# A nanobody against a Sinomonas LysR family regulator

Target, a LysR family transcriptional regulator from Sinomonas (possibly one domain of it): MSAEHWGTVGNMVHLSGIRAFVAVAKYGSTIDAAAELGFTQSAISRQVADFERYVGTNLFGRRQGGMRLNAAGRDVLPAAVEILRLADSIAARPAAQGLPAGLPKAQNLRQ

Starting nanobody: QVQLVESGGGLVQTGDSLRLSCAASGRTDSVLTMGWFRQAPGKERELVAAITRIFGSTYYADFAKGRFTISRDNAKNMLYLRMSSLKPEDTAVYYCAAGLQPIVKLRPDDVDYWGQGTQVTVSS

Here is the predicted structure of the unmutated complex.
């Protein structure tokens, strides 16, 4: 009973899926996105499909010679890019250099 | 649903500078790439420069590098092309272009909306 609730992955999103979606949007094809990210085309296609399943709709239409964002894809793209930016900022943030909460700048208080 | 209106074209001399402007209106929030194309008589329309909204990427054709600068003002929905060191070879109709894909190296088939164009003529 309780393990089934913990093991459900149908509503999970992986950063790899978000990254694949953003790369396909940026480079216009799964081939170019795969080359950029260092994956196979089939891996990128699966990661995009997984992300579309999470979102609940297709994010690309078809066009000759590549992949084209549909309206849903254009709506999702800004959030997807911001998620990746925030995720990267966590990895880049040394614990010793994080700003402690509650330490005001003294110059802001001298007026 | 997106309208593009160019301005700033005209007749100039070799070596002059000129700034083209493009005012965008309508559903501009859907536009992910904007750029400038040019078409000289008897030639195909060619990409000059482009800029993407979300990624901030720019592209310049080889003939434009070092002489032309593309920029945008998102608050005013304006696109600009600053052209310096103009040559007679730059004589063309210049078109503002907008695309719904964030691809910066636009082909004409990637363009979803075109302006009507503004003539630039560079005399010897």
């Amino acid at each position: 009973m309780s393990a089934e609730h913990w093991g459900t992955v149908g509503n999970m999103v992986h950063l790899s899926g978000i990254r694949a979606f953003v790369a396909v949007a940026k480079y216009g094809s799964t081939i170019d996105a795969a080359a950029e990210l260092g994956f196979t085309q089939s891996a990128i296609s699966r990661q995009v499909a997984d992300f579309e399943r999470y979102v609940g709709t297709n994010l690309f239409g078809r066009r000759q010679g590549g992949m084209r964002l549909n309206a849903a894809g254009r709506d999702v793209l800004p959030a997807a890019v911001e998620i990746l930016r925030l995720a990267d900022s966590i990895a880049a943030r040394p614990a010793a250099q994080g700003l402690p909460a509650g330490l005001p700048k003294a110059q802001n208080l001298r007026q | 649903q997106v309208q593009l209106v160019e301005s700033g074209g005209g007749l100039v001399q070799t070596g002059d500078s000129l700034r083209l402007s493009c005012a965008a209106s309508g559903r501009t929030d859907s536009v992910l790439t904007m750029g400038w194309f040019r078409q000289a008589p008897g030639k195909e329309r060619e990409l000059v420069a482009a800029i993407t909204r979300i990624f901030g990427s720019t592209y310049y054709a080889d003939f434009a590098k070092g002489r032309f600068t593309i920029s945008r003002d998102n608050a005013k929905n304006m696109l600009y092309l600053r052209m310096s060191s103009l040559k007679p070879e730059d004589t063309a109709v210049y078109y503002c272009a907008a695309g719904l894909q964030p691809i910066v190296k636009l082909r004409p088939d990637d363009v979803d909306y075109w302006g009507q164009g503004t003539q630039v003529t560079v005399s010897s």

Numbering runs sequentially along each chain, without an antibody scheme. All structures and binding outcomes here are computed, and none has been checked by experiment.

The target's site combines helical residues (Val22, Val24, Ala25, Lys26, Tyr27, Arg74, Leu77, Pro78 and Val81) with loop residues (Gly28, Gln64, Met67, Arg68 and Leu69). It offers a hydrophobic surface along with several positive side chains.

In the starting nanobody, CDR1 places Leu32 against the target's Arg74, while CDR2 lays Ile54 and Phe55 over the helices. CDR3 runs from Leu100, also on Arg74, through Gln101 and Pro102 by the target's Leu69, and adds a salt bridge from Asp112 to Arg68. Each variant is built on the incumbent, the best design so far, and compared with it.

## The helical face and its basic residues

The first variant is Ser57Glu/Leu100Phe. In the nanobody, Ser57 only grazes the target's Lys26, and Leu100 rests on Arg74. Predicted binding is stronger, and this variant becomes the incumbent. Glu57 forms a salt bridge with Lys26 and Phe100 stays on Arg74, although the nanobody's Phe55 loses contact with Leu77. Both the charge pair and an aromatic ring beside arginine are plausible gains, but their effects cannot be separated.

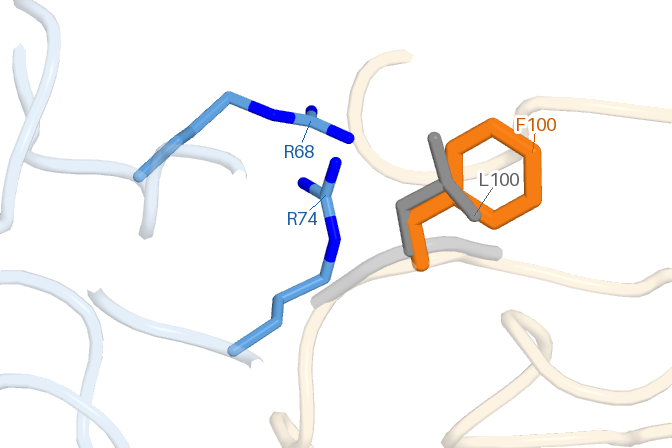
Leu100Phe near Arg68 and Arg74, with the old side chain in gray, the new one in orange and target residues in blue. In every panel, a dashed line is a polar contact in that particular model; a bond that most other predictions lack is treated as absent in the text.

Ile54Leu/Glu57Phe changes two CDR2 residues: Ile54, which covers the target's Leu77, Pro78 and Val81, and Glu57, the partner of Lys26. Predicted binding is much weaker, and the complex cannot be modelled with confidence. Phenylalanine cannot form the salt bridge, and leucine branches differently from isoleucine, so either edit could be responsible.

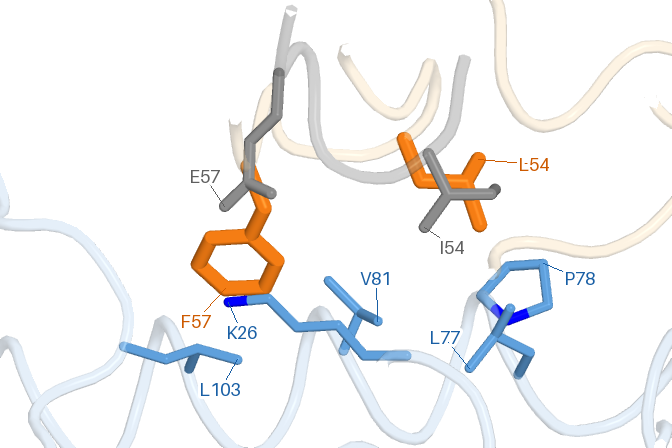
Ile54Leu/Glu57Phe with the target's Lys26, Leu77, Pro78 and Val81.

## CDR3 along the target's loops

In the incumbent, Gln101 lies against the target's Arg68 and Leu69 and hydrogen-bonds to the Leu69 backbone, while Ile103 sits on Gly28. Gln101Arg/Ile103Tyr replaces both. The result is far weaker predicted binding, with no dependable placement of the nanobody. Arginine may be repelled by Arg68, and tyrosine may be too large for the space over Gly28.

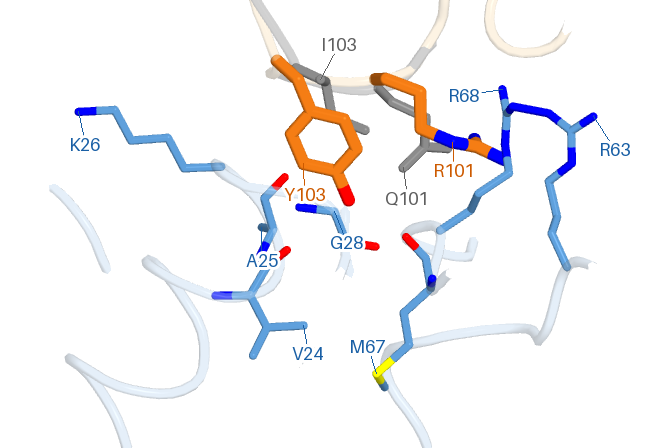
Ile103Tyr/Gln101Arg laid onto the earlier design's pose, near the target's Ala25, Gly28 and Arg68.

Thr52Asn/Ile103Gly alters a CDR2 residue with no persistent target contact and removes the side chain resting on Gly28. Predicted binding is about the same, so the incumbent stays. Asn52 makes no lasting contact either, and Gly103 just brushes the target's Ala25 and Lys26. The nanobody's Val104 now meets Lys26, and its Arg107 lies against the target's Arg63 despite their like charges. Isoleucine at 103 seems dispensable, perhaps because nearby contacts compensate.

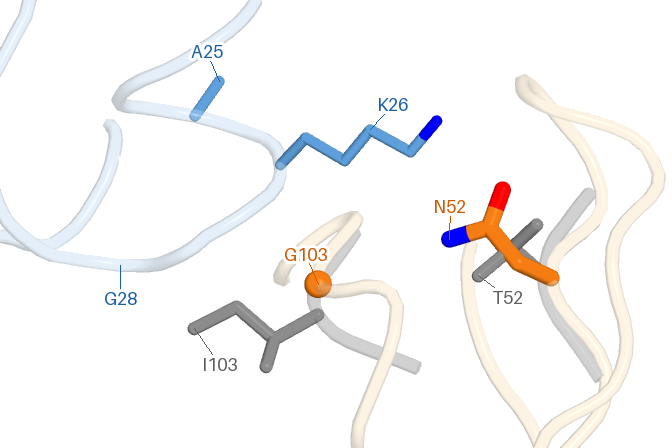
Ile103Gly/Thr52Asn, with the target's Ala25, Lys26 and Gly28.

Next comes Pro102Ile/Asp112Ser. Pro102 nestles among the target's Ala25, Leu69 and Leu77, and Asp112 pairs with Arg68. This variant's predicted binding is much weaker, and its pose is uncertain. Proline restricts the backbone as well as providing nonpolar surface, so its loss may unsettle CDR3. The removal of an acidic partner for Arg68 could also contribute.

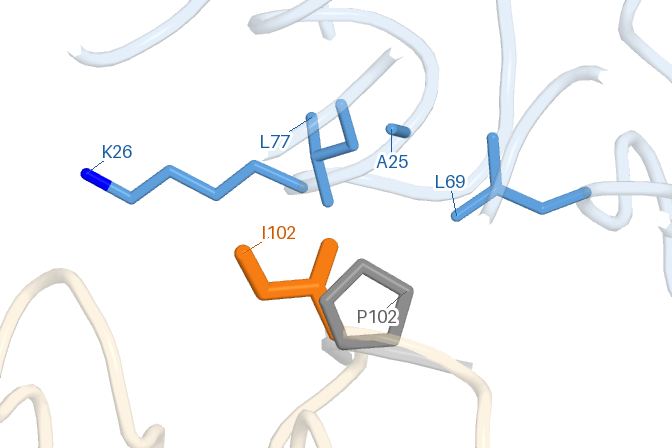
Pro102Ile among the target's Ala25, Lys26, Leu69 and Leu77.

## CDR2 on the helices

Glu57Arg, a single edit, reverses the charge of the residue paired with the target's Lys26. It makes predicted binding far weaker and leaves no reliable model of the complex. A long positive side chain facing lysine probably turns attraction into repulsion, though its bulk may also matter.

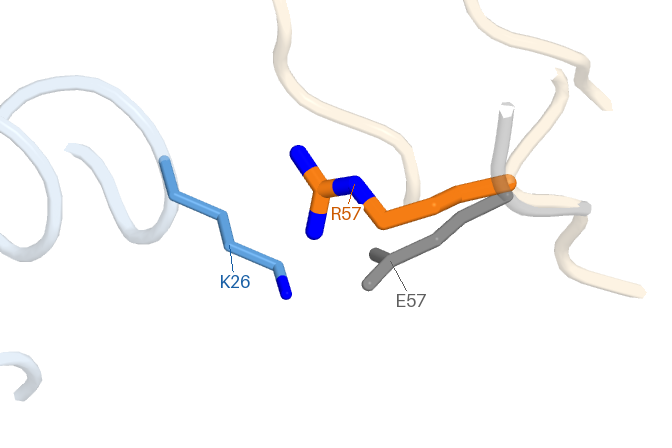
Glu57Arg laid onto the earlier design's pose, beside the target's Lys26.

Ile54Phe/Ile103Asp replaces the isoleucine on the target's Leu77, Pro78 and Val81, along with the one on Gly28. Predicted binding is again much weaker, without a trustworthy pose. A phenyl ring may overfill the helical patch, and aspartate may be poorly suited to lying near backbone carbonyls. The pairing leaves the cause open.

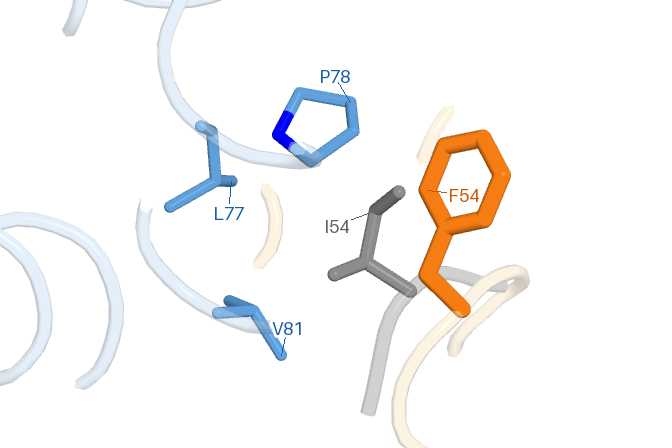
Ile54Phe laid onto the earlier design's pose, with the target's Leu77, Pro78 and Val81.

Phe55 spans the target's Val22, Lys26 and Val81, and Asp109 in CDR3 has a hydrogen bond to Arg68 that involves backbone atoms. With Phe55Leu/Asp109Glu, predicted binding is weaker. Leu55 keeps only Val81, Glu109 scarcely reaches Arg68, and the nanobody's Glu57 adds packing against Lys26. Leucine appears too small to cover what the ring covers, although the lost hydrogen bond may share in the effect.

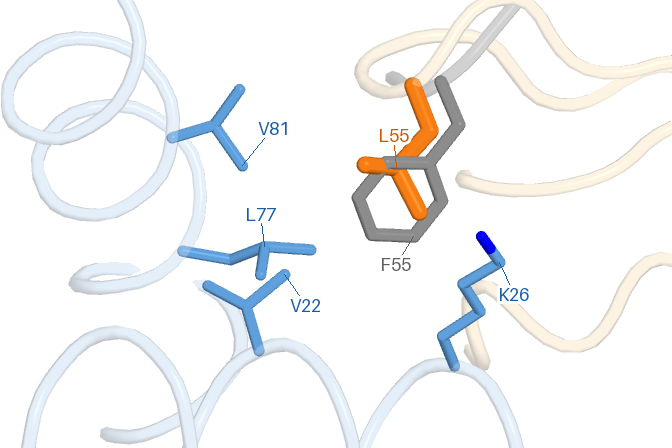
Phe55Leu with the target's Val22, Lys26, Leu77 and Val81.

## Around Arg74 and Arg68

Leu32His/Phe100Trp changes both nanobody residues that lean on the target's Arg74. Predicted binding comes out far weaker, and no convincing pose emerges. Histidine brings polarity to a nonpolar contact, while tryptophan needs more room than phenylalanine. Either might disturb the fit around the arginine.

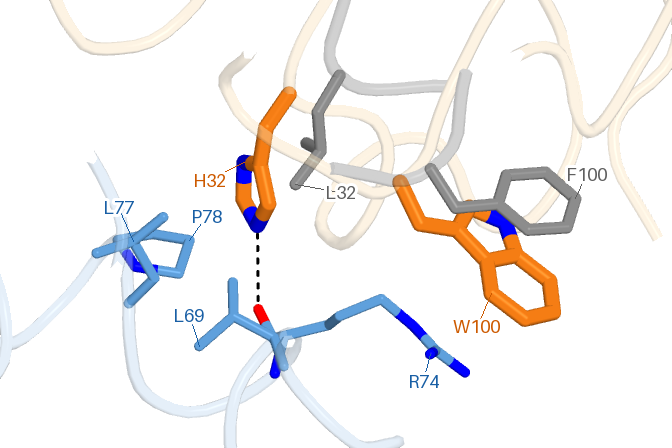
Leu32His/Phe100Trp near the target's Leu69, Arg74, Leu77 and Pro78.

Gln101Thr/Pro102Val edits the middle of the CDR3 contact, where Gln101 touches the target's Arg68 and bonds to the Leu69 backbone, and Pro102 meets Ala25, Leu69 and Leu77. Much weaker predicted binding follows, with the nanobody's position unresolved. Threonine has less reach than glutamine, and two consecutive β-branched residues may favor a different loop shape.

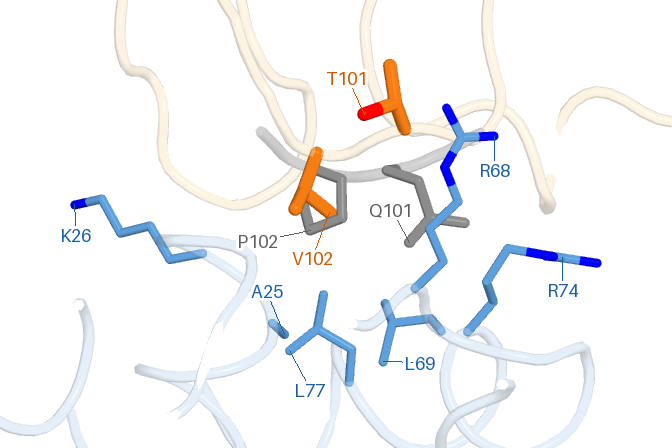
Pro102Val/Gln101Thr with the target's Ala25, Arg68, Leu69 and Leu77.

Asp109Ser changes only the residue hydrogen-bonded to the target's Arg68. Predicted binding is essentially unchanged, and the edit is not carried forward. Ser109 has no consistent target contact, while the nanobody's Glu57 gains packing on Lys26. The bond at 109 therefore seems to add little, which makes Phe55Leu the likelier cause of the loss in Phe55Leu/Asp109Glu.

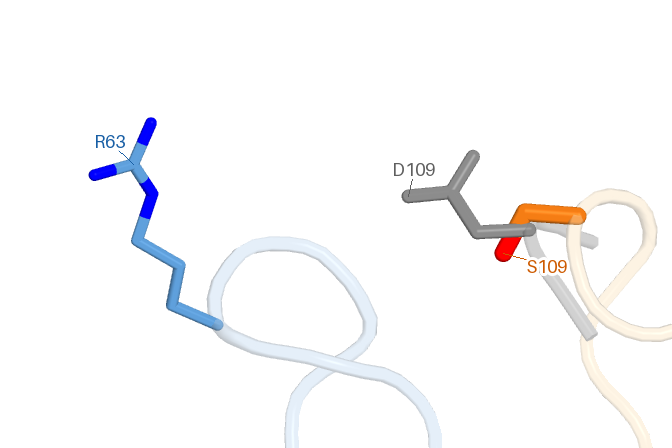
Asp109Ser with the target's Arg63.

## The CDR2 loop and its neighbors

Ile54Ser/Asp109Ser repeats that edit at the Arg68 contact and also replaces the isoleucine on the target's Leu77, Pro78 and Val81. Here predicted binding is weaker. Ser54 holds no contact, Ser109 only skims Arg68, and the nanobody's Phe100 leaves Arg74. Its Glu57 gains packing on Lys26, and its Val104 forms a backbone-to-backbone hydrogen bond with that lysine. Since Asp109Ser alone is neutral, the loss points to Ile54Ser, probably because a small polar side chain leaves the hydrophobic patch uncovered.

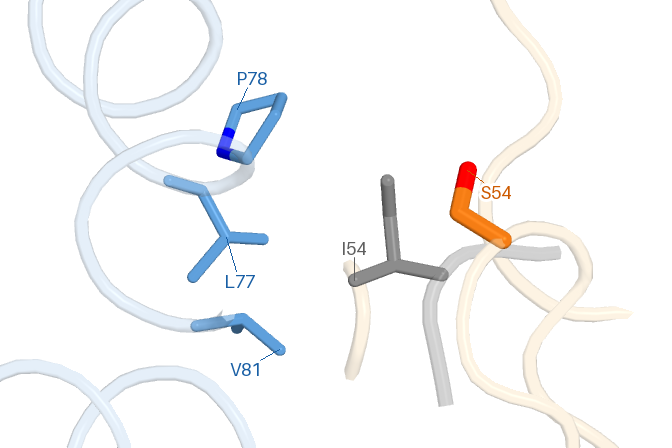
Ile54Ser with the target's Leu77, Pro78 and Val81.

Gly56Lys adds a side chain at a CDR2 position with no regular target contact. Predicted binding is stronger, making this the new incumbent. Lys56 does not engage the target either, but neighboring Phe55 regains its contact with the target's Leu77. Replacing a flexible glycine may steady the loop, although no direct contact explains the gain.

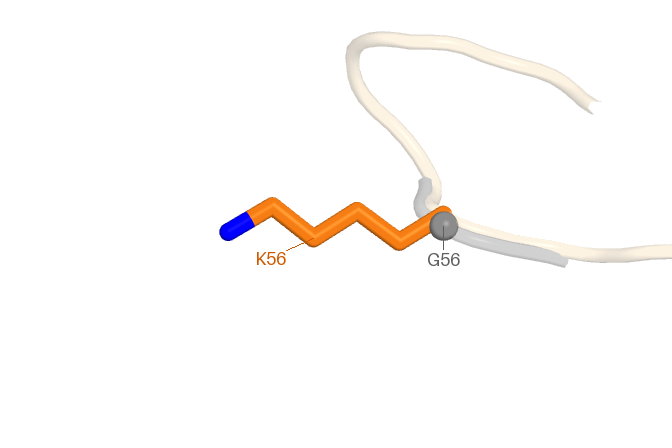
Gly56Lys, with no target residue close enough to be drawn.

Leu32Phe/Glu57Asp enlarges the CDR1 residue on the target's Arg74 and shortens the acid paired with Lys26. This gives stronger predicted binding, and both edits join the incumbent. Phe32 reaches Leu77 and Pro78 as well as Arg74. Asp57 makes only marginal contact with Lys26, and the nanobody's Phe55 lets go of Leu77 again. The ring's wider coverage is a plausible source of the gain, though it is not tested alone. The salt bridge evidently is not required in this setting.

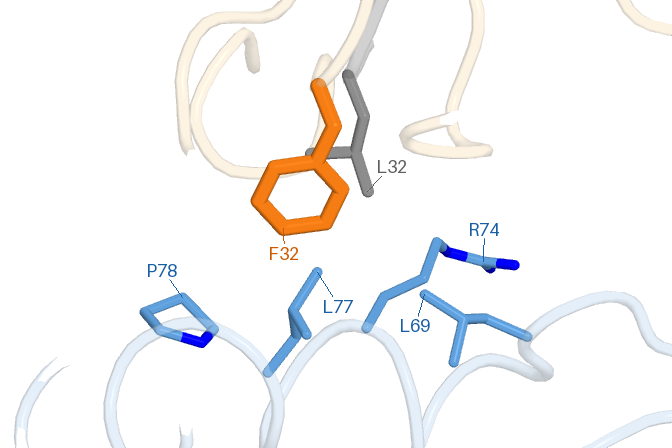
Leu32Phe with the target's Leu69, Arg74, Leu77 and Pro78.

## CDR3 beside Ala25

Arg53Gly/Ile103Gln removes a CDR2 side chain that has no stable contact and replaces Ile103, which now touches the target's Gly28 and Arg68. Predicted binding is stronger, and the variant takes over as incumbent. Gly53 stays clear of the target, while Gln103 keeps the Gly28 contact and hydrogen-bonds to the Ala25 backbone. Glutamine's amide can donate to a carbonyl, which isoleucine cannot. Removing a positive charge near a basic site may help too, so neither edit can take sole credit.

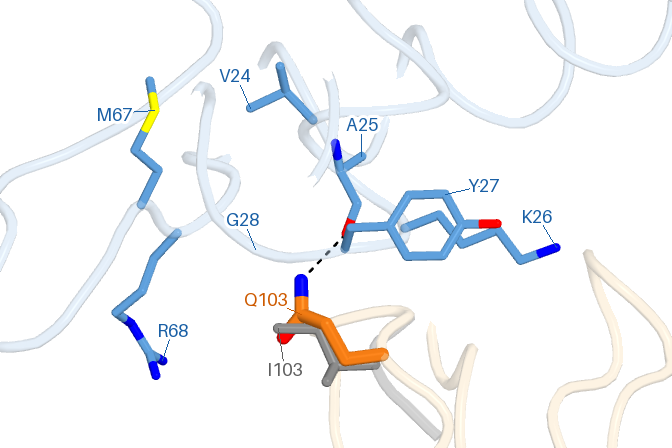
Ile103Gln with the target's Ala25, Gly28 and Arg68.

Phe100Ile/Pro102Met swaps out the ring on the target's Arg74 and the proline among Ala25, Leu69 and Leu77. Predicted binding is far weaker, and the modelled pose is unreliable. Every variant that replaces Pro102 behaves this way, consistent with a role in shaping the loop, but each also carries a second edit.

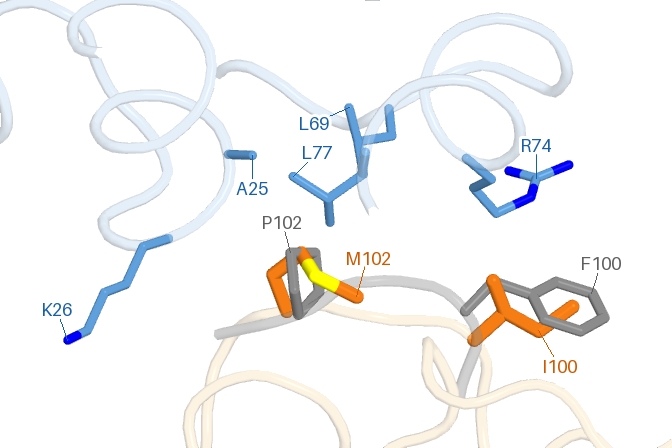
Pro102Met/Phe100Ile near the target's Ala25, Leu69, Arg74 and Leu77.

## The resulting design

The best design overall is Leu32Phe/Arg53Gly/Gly56Lys/Ser57Asp/Leu100Phe/Ile103Gln. Its predicted binding is much stronger than that of the starting nanobody, and its interface is modelled with confidence. The salt bridge to the target's Arg68 now comes from Asp110.

Final nanobody: QVQLVESGGGLVQTGDSLRLSCAASGRTDSVFTMGWFRQAPGKERELVAAITGIFKDTYYADFAKGRFTISRDNAKNMLYLRMSSLKPEDTAVYYCAAGFQPQVKLRPDDVDYWGQGTQVTVSS

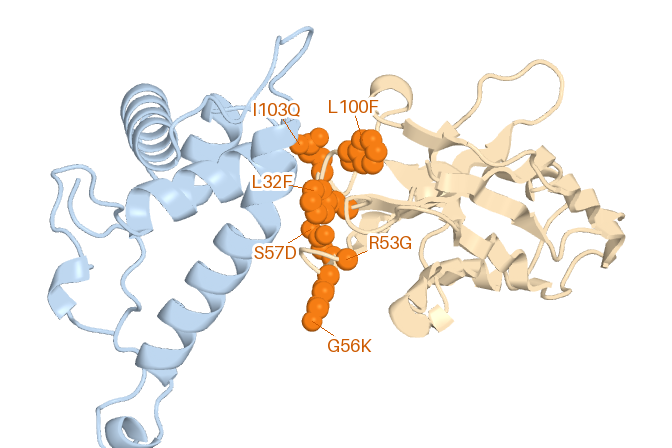
The final complex, with the target in pale blue, the nanobody in pale orange and side chains that differ from the start as orange spheres.

## What this target wants

The predictions favor well-fitted nonpolar coverage of the helices. The nanobody's Ile54 covers the target's Leu77, Pro78 and Val81, and Phe55 spans Val22, Lys26 and Val81. Phenylalanines at 32 and 100 both meet Arg74, with Phe32 extending onto Leu77 and Pro78.

In CDR3, they favor keeping Pro102 between two glutamines that bond to the target's backbone, Gln101 at Leu69 and Gln103 at Ala25. An acidic partner for Arg68 is present from start to finish, whereas Asp109 appears optional. In CDR2, the favored designs carry an acid at 57, even without a salt bridge, and lysine in place of glycine at 56.

The clearest things to avoid are arginine at 57, facing the target's Lys26, and a small polar residue at 54. The predictions also disfavor variants with leucine or phenylalanine at 54, leucine at 55, histidine at 32, tryptophan or isoleucine at 100, tyrosine or aspartate at 103, or replacements for Gln101 and Pro102. Those warnings come from paired edits, so they are less certain for any one position.